User: Which surface of the bacterial response receiver CheY does this antibody Fv cover?

Target: MDVRVMLVDDEAMVRAAVEDMFRVKGGAITTAAGGEDCLAQLEAGFRGVILMDVMMPRMNGWATIREIVRRGLYEGNIIIMLTGIGEPDSQMEGLQEYVSDFLAKPIDPRQLYEAVQHYRLLLAEEAAPHV

Starting design: VH: QVQLVQSGAEVKKPGSSVKVSCKASGYTRRFDEIHWVRQAPGQGLEWIGYIVPRNGRTEYNQKFKDKATITADESTNTAYMELSSLRSEDTAVYYCARGPAYFDYWGQGTLVTVSS VL: DIQMTQSPSTLSASVGDRVTITCSASSSVSFVHWYQQKPGKAPKLLIYTTSKLQSGVPARFSGSGSGTEFTLTISSLQPDDFATYYCHQYSPSSTTFGQGTKVEVK

Computed backbone of the complex, before any changes:
């Protein structure tokens, strides 16, 4: 079963660029325009690798993770934070256990794709039937 | 609070093998990694590889692919590293450390001495 | 594999000095992490994701950089800061340390 990927980023150009990168590699990615959109898609049944931008209006990436946890939507997902140098992490307190990795912005397409494929494999292996 | 406790020092003869353990407590993240890092006397840190105890997945530094075997027992929260065909240059302190991303917790180190 | 090269290898300094250690990667990396190690002890995380202080680390430590060049700075060296410092890069497939920088009493 192919593990899905969601990019949560408020910038349409970033979402389009990452969609193009995955399409060239023969993969598919879903996008969310912000934290509220991310939550709606999780409530609709999305589970997979979540690339979470930190700086988003109204509901930033850390606030989004807090809501994911509060609503019981975390199980079945892996969260990777997309963060720039110098971005605040003061709201990260108590959320470290829900974040598996960090990737730097600006996004390097090769590093992003390699990280995503690694975490897709981990989720696929956890979901596998008894061996 | 995560704590990593390693097995005690070992003295081994060339050609033998050794198995070092790393017991974790306070383990909280779903896909934590247990990394192995060596430090030869007077030298820097050198990465050996890691295991994800939850599913047994491993990655190795190519230099150590034929030297080290990393395993885990999830029921006891213990990771293991076995070093085979020991030689004097394998004399080092071996650390375990928790990932991914950065190593926020380290074991106390296990000295392995290989001498005839 | 990405090589991490620290400069200087050894640094002689006095209490109160500003100390700067550099770490150069052979190709671009997302982040660098910094560790302090004292003789006979395991390394201790100081700075993660290039610039963020680990809990309990004094504010005199700071980190910066991007791409291939990164720095660790101690703004005013204290007696407890004489140690060896390592930079570190991580990816899911490989991890590399710099060779270390020993900060010793002048």
């Amino acid at each position: 079963m192919d593990v899905r990927v969601m990019l949560v980023d408020d910038e349409a150009m970033v979402r389009a660029a990452v969609e193009d990168m995955f399409r060239v590699k023969g993969g598919a990615i879903t996008t969310a325009a912000g934290g509220e959109d991310c939550l709606a898609q999780l409530e609709a049944g999305f589970r997979g690798v979540i690339l979470m931008d930190v700086m988003m209006p109204r509901m930033n990436g850390w606030a989004t993770i807090r809501e994911i946890v509060r609503r019981g939507l975390y199980e079945g997902n892996i969260i990777i934070m997309l963060t720039g140098i110098g971005e605040p992490d003061s709201q990260m307190e108590g959320l470290q256990e829900y974040v598996s990795d960090f990737l730097a912005k600006p996004i390097d397409p090769r590093q992003l794709y390699e990280a995503v494929q690694h975490y897709r494999l981990l989720l696929a292996e956890e979901a596998a039937p008894h061996v | 609070q995560v704590q990593l406790v390693q097995s005690g020092a070992e003295v081994k003869k060339p050609g033998s093998s050794v198995k070092v353990s790393c017991k974790a407590s306070g383990y909280t993240r779903r896909f934590d990694e247990i990394h192995w890092v060596r430090q030869a006397p007077g030298q820097g840190l050198e990465w050996i590889g890691y295991i994800v105890p939850r599913n047994g997945r491993t990655e190795y530094n190519q230099k150590f692919k034929d030297k080290a075997t990393i395993t885990a027992d999830e029921s006891t929260n213990t990771a293991y590293m076995e070093l085979s065909s020991l030689r004097s240059e394998d004399t080092a302190v071996y650390y375990c450390a928790r990932g991914p991303a950065y190593f926020d917790y380290w074991g106390q180190g296990t000295l392995v001495t290989v001498s005839s | 594999d990405i090589q991490m090269t620290q400069s200087p290898s050894t640094l002689s300094a006095s209490v109160g000095d500003r100390v700067t250690i550099t770490c150069s990667a052979s190709s671009s990396v997302s982040f660098v992490h910094w560790y302090q190690q004292k003789p006979g002890k395991a390394p201790k995380l100081l700075i993660y994701t290039t610039s963020k202080l680990q809990s309990g680390v004094p504010a005199r430590f700071s980190g910066s950089g991007s791409g291939t060049e990164f720095t660790l700075t101690i703004s005013s060296l204290q007696p407890d800061d004489f140690a060896t410092y390592y930079c570190h890069q991580y990816s899911p497939s490989s991890t590399t340390f710099g060779q270390g920088t020993k900060v010793e009493v002048k």

Model: It covers the target strand around Phe102, nearby loops, and the helix running from Gln111 through His118 to Glu126. Numbering is sequential along each chain, and binder residues are marked heavy-chain or light-chain. All structures and outcomes here are computed, not measured.

User: Is binding worse or better with light-chain V29E and Y48E?

Model: Far worse, by prediction. Light-chain Val29 grazes target Gln111, and light-chain Tyr48 rests against target Met92. The variant has no reliable pose. Added negative charge may suit this acidic target poorly, but neither substitution is isolated. The starting design remains the reference, the best so far.

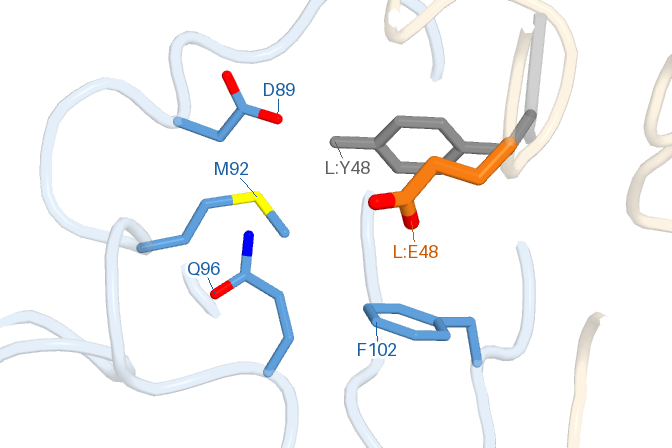
Light-chain Y48E, old side chain gray and new orange, with target Asp89, Met92 and Phe102 in blue. Only one of the repeated predictions is pictured each time, with dashes for its possible hydrogen bonds; only those that persist from model to model count as bonds in the text.

User: Is this binder improved by light-chain S30F and F31Y?

Model: It appears not; predicted binding worsens sharply. Light-chain Ser30 hydrogen-bonds to target Gln111, while light-chain Phe31 lies against target Thr83, Phe102, Leu103 and Ala104. No dependable pose emerges afterward, perhaps because the extra bulk crowds this strand.

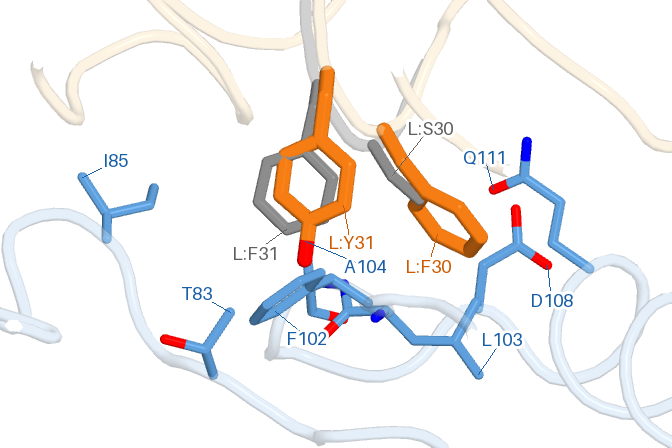
Light-chain S30F and F31Y with target Phe102, Ala104 and Gln111.

User: Good or bad for binding: heavy-chain F31Y with light-chain K52R?

Model: Good, as modelled, and both enter the reference. As the pose shifts, heavy-chain Tyr31 keeps phenylalanine's contact with target Ile78 and adds hydrogen bonds to target Glu75 and the Gly76 backbone. Where lysine simply touches target Asp89, light-chain Arg52 forms a salt bridge, also bonding to target Thr83 and contacting Phe102. This step cannot divide the credit.

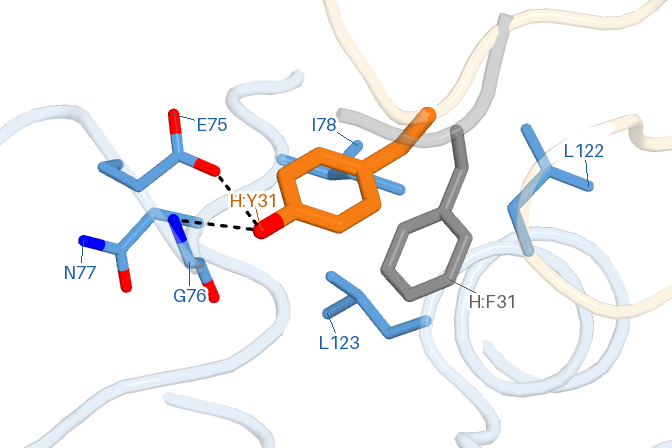
Heavy-chain F31Y with target Glu75, Gly76 and Ile78, the old binder overlaid on the new pose.

User: Is binding worse or better with heavy-chain R29S and light-chain R52K?

Model: Worse, in the prediction. Heavy-chain Ser29 loses arginine's hydrogen bond to the target Val99 backbone and only brushes target Tyr74. Light-chain Lys52 still touches target Asp89, but without the salt bridge or the bond to Thr83. Either loss could matter.

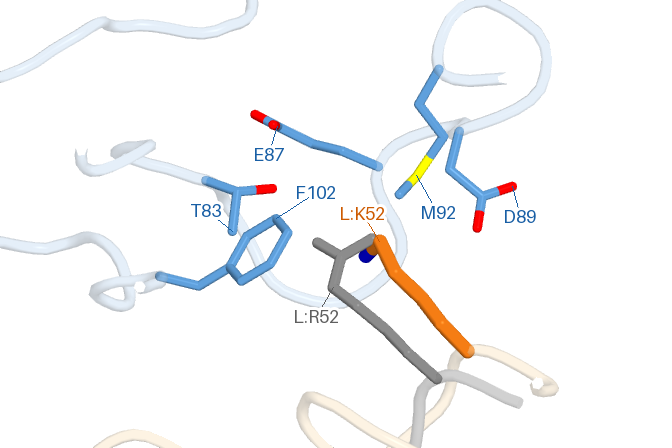
Light-chain R52K with target Thr83, Asp89 and Phe102.

User: Is the binder improved by heavy-chain T28H and Y50F?

Model: It appears not; predicted binding hardly changes, so the reference stays. Heavy-chain position 28 still meets target Glu97, and position 50 still meets target His118, suggesting that this tyrosine's hydroxyl contributes little.

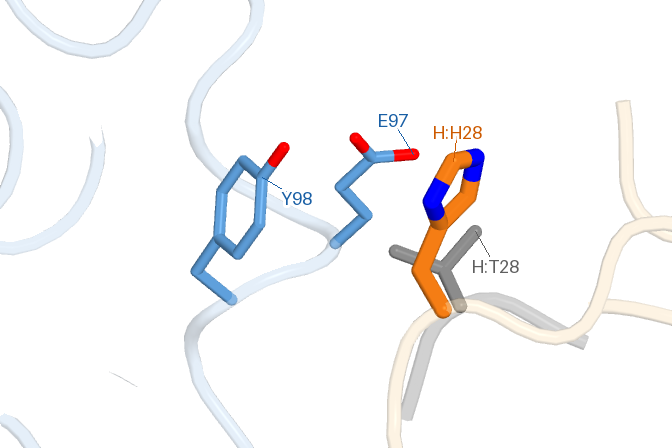
Heavy-chain T28H with target Glu97 and Tyr98.

User: Good or bad: heavy-chain E33Q with light-chain F31E?

Model: Bad, by a large predicted margin. In the reference, heavy-chain Glu33 hydrogen-bonds to target His118, and light-chain Phe31 covers target Phe102 through Ala104. The variant cannot be placed reliably. Putting a charge against that hydrophobic patch is a plausible cause, though not separately tested.

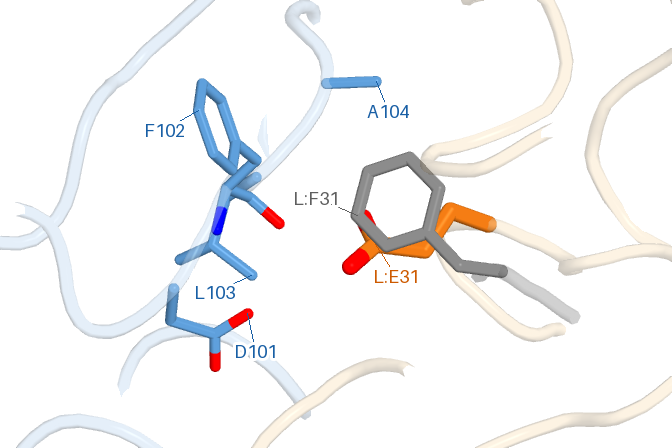
Light-chain F31E with target Phe102, Leu103 and Ala104.

User: Is binding worse or better with heavy-chain E33Y and N55W?

Model: Worse, as computed. Heavy-chain Tyr33 preserves glutamate's contacts with target His118 and Leu122. Heavy-chain Trp55 trades bonds to the target backbone at Leu121 and Ala124 for packing against Glu125 and Glu126. The pose moves, and heavy-chain Tyr31 loses its bond to target Glu75. Two larger rings may be hard to accommodate.

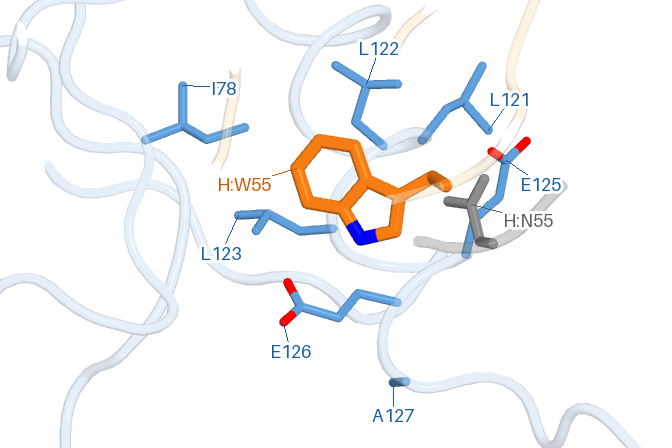
Heavy-chain N55W with target Leu121, Glu125 and Glu126.

User: Is the binder improved by light-chain R52K alone?

Model: It appears not; modelled binding worsens. Lysine again touches target Asp89 but gives up the salt bridge, the Thr83 bond and the Phe102 contact, and the pose shifts. This step isolates the value of arginine, whose broad guanidinium group probably reaches several partners at once.

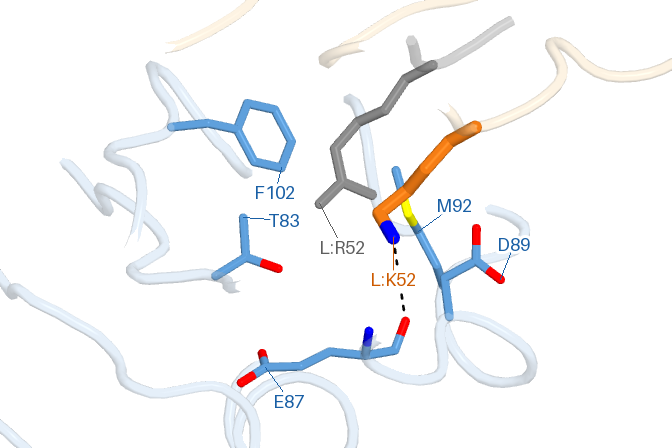
Light-chain R52K with target Thr83, Glu87 and Asp89.

User: Good or bad for binding: light-chain Y48K and P92V?

Model: Very bad, according to the prediction. In the reference, light-chain Tyr48 leans on target Phe102 and light-chain Pro92 on target His118. The variant has no trustworthy pose. Proline's rigidity may hold its loop in shape, but either substitution could be responsible.

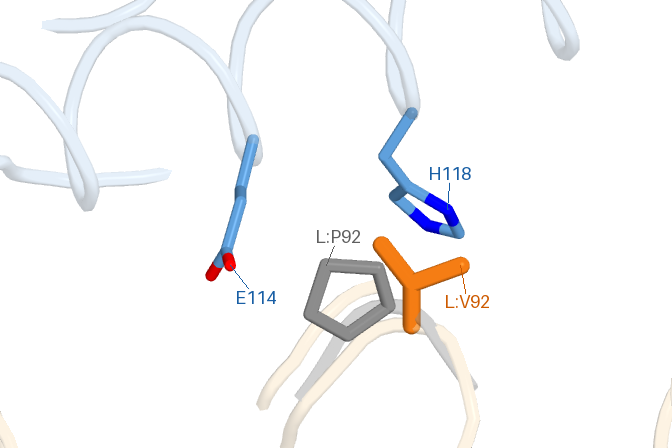
Light-chain P92V with target Glu114 and His118, the variant overlaid on the earlier pose.

User: Is binding worse or better with heavy-chain Y31W?

Model: Worse, as modelled. Tryptophan still contacts target Ile78 and Leu123 but lacks tyrosine's bonds to Glu75 and Gly76. The binder shifts, and heavy-chain Glu33 lets go of target His118 and Leu122. The larger ring seems to fit less well.

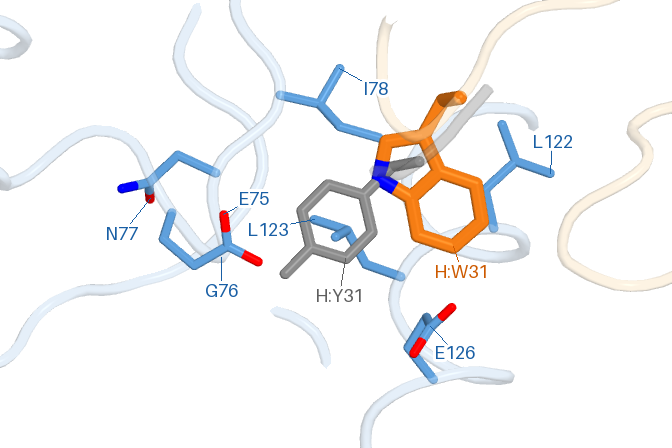
Heavy-chain Y31W with target Glu75, Ile78 and Leu123.

User: Does light-chain Y90L improve the binder?

Model: Apparently not; expected binding is about the same, and the reference stands. Tyrosine touches and hydrogen-bonds to target His118, whereas leucine makes no lasting contact. That interaction looks dispensable.

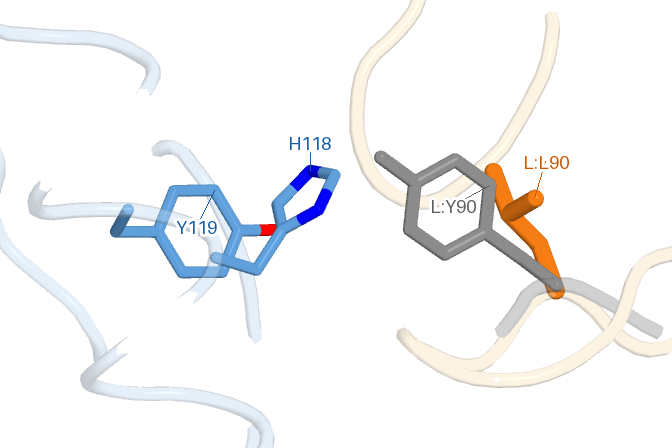
Light-chain Y90L with target His118 and Tyr119.

User: Good or bad: heavy-chain V52I and R54K?

Model: Bad, by prediction. Heavy-chain Ile52 keeps valine's contact with target Leu122. Heavy-chain Lys54 loses arginine's bonds to the target backbone at Leu123 and Ala124 and merely skims Glu126, while the pose shifts. Either the lost bonds or isoleucine's added bulk might explain it.

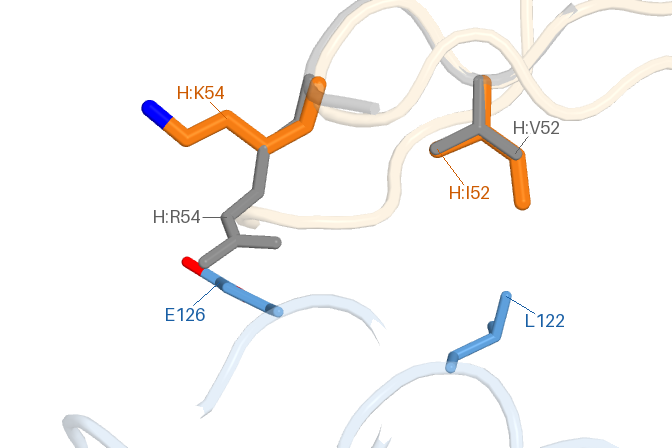
Heavy-chain V52I and R54K with target Leu122 and Glu126, the old binder overlaid on the new pose.

User: Is binding worse or better with heavy-chain Y31R?

Model: Far worse, as computed. Arginine replaces tyrosine's bonds with others to target Tyr74 and the Asn77 backbone, plus a salt bridge to Glu126. But the pose moves, breaking bonds from heavy-chain Arg29 and Glu33 to the target. New polar contacts apparently cannot replace a ring beside target Ile78 and Leu123.

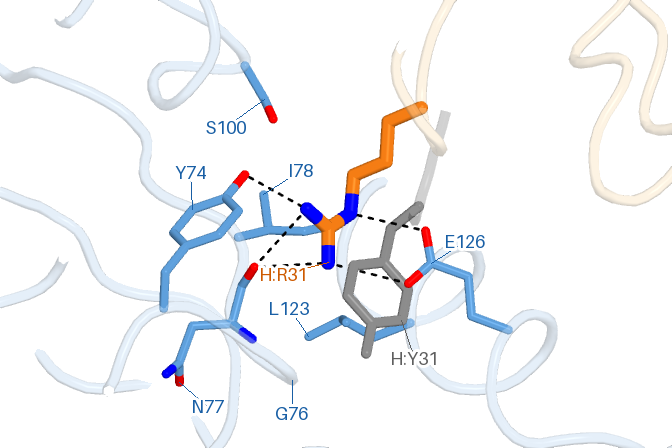
Heavy-chain Y31R with target Tyr74, Ile78 and Glu126.

User: Is the binder improved by heavy-chain N55V?

Model: It appears so; predicted binding strengthens, and this becomes the reference. Valine exchanges asparagine's backbone bonds for packing against target Glu125 and Glu126. In the shifted pose, heavy-chain Arg30 gains a salt bridge to target Glu126, and heavy-chain Tyr31 bonds there instead of to Glu75 and Gly76. Tryptophan reaches the same glutamates, so valine's compactness may matter, although that earlier step includes another substitution.

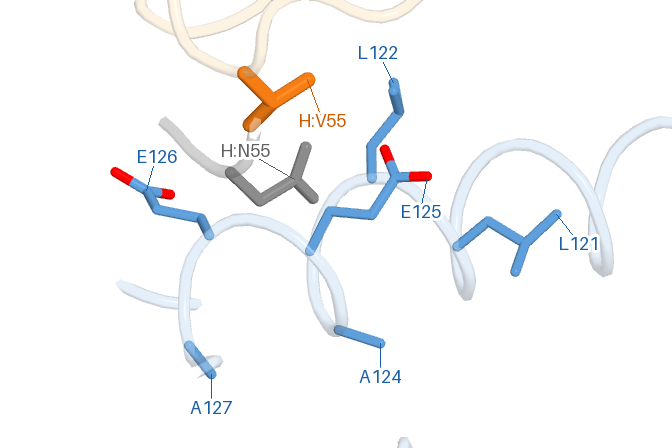
Heavy-chain N55V with target Ala124, Glu125 and Glu126.

User: Good or bad for binding: heavy-chain Y31F and R54K?

Model: Neither good nor bad in the prediction, so the reference holds. Heavy-chain Phe31 retains the packing against target Ile78, Leu122 and Leu123. Both new residues touch target Glu126, but their hydrogen bond and salt bridge to it disappear. In this pose, the ring seems more important than those bonds.

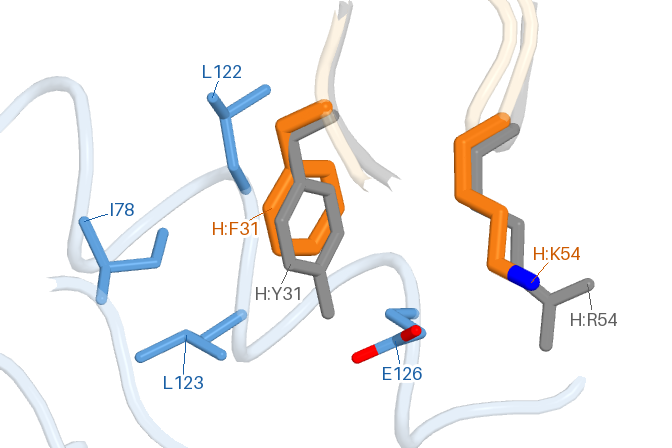
Heavy-chain Y31F and R54K with target Ile78, Leu122, Leu123 and Glu126.

User: Is binding worse or better with light-chain S30N and Y48R?

Model: Better, as modelled, and both join the reference. Light-chain Asn30 swaps serine's bond to target Gln111 for bonds to the target backbone at Phe102 and Ala104. Light-chain Arg48 replaces tyrosine's contact with target Met92 with a salt bridge to Asp89. An amide can both donate and accept hydrogen bonds along a strand, and arginine complements an acidic loop, so either could drive the gain.

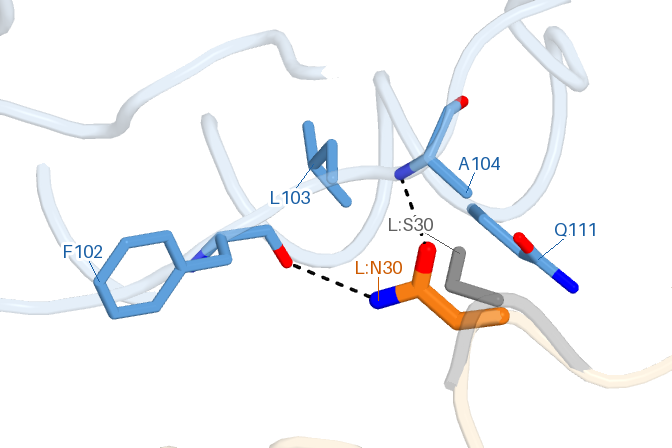
Light-chain S30N with target Phe102, Leu103, Ala104 and Gln111.

User: Which design is best overall?

Model: The one carrying heavy-chain F31Y and N55V with light-chain S30N, Y48R and K52R. It is predicted to bind far better than the start, with a confidently modelled interface.

Final design: VH: QVQLVQSGAEVKKPGSSVKVSCKASGYTRRYDEIHWVRQAPGQGLEWIGYIVPRVGRTEYNQKFKDKATITADESTNTAYMELSSLRSEDTAVYYCARGPAYFDYWGQGTLVTVSS VL: DIQMTQSPSTLSASVGDRVTITCSASSSVNFVHWYQQKPGKAPKLLIRTTSRLQSGVPARFSGSGSGTEFTLTISSLQPDDFATYYCHQYSPSSTTFGQGTKVEVK

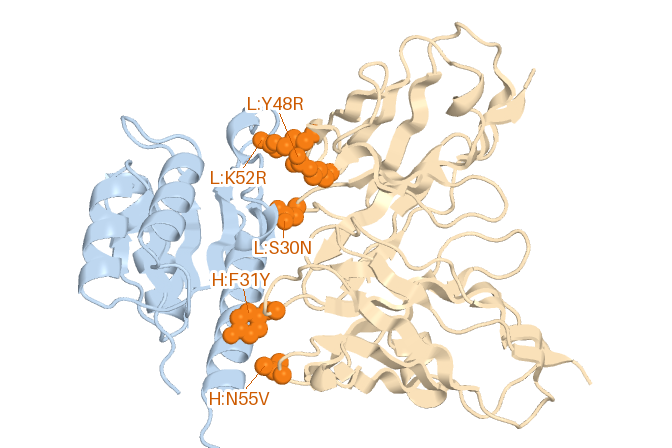
The final complex, target pale blue and binder pale orange, with side chains that differ from the start as orange spheres.

User: What does this target want from a binder?

Model: The predictions favor rings on its hydrophobic patches and arginines beside its acidic residues. At heavy-chain 31, they favor tyrosine or phenylalanine against target Ile78 and the neighboring helix, with a compact valine at heavy-chain 55. Heavy-chain Arg30, Arg54 and Arg57 pair with target glutamates, though not every bridge seems necessary.

They also favor light-chain Arg52 at target Asp89, light-chain Asn30 and Arg48 as a pair, and keeping light-chain Phe31 on the target's Phe102 strand.

They disfavor tryptophan or arginine at heavy-chain 31 and lysine at light-chain 52. On evidence from paired substitutions only, they also discourage new glutamates at the light-chain interface, a bulky ring at light-chain 30, and light-chain Y48K with P92V.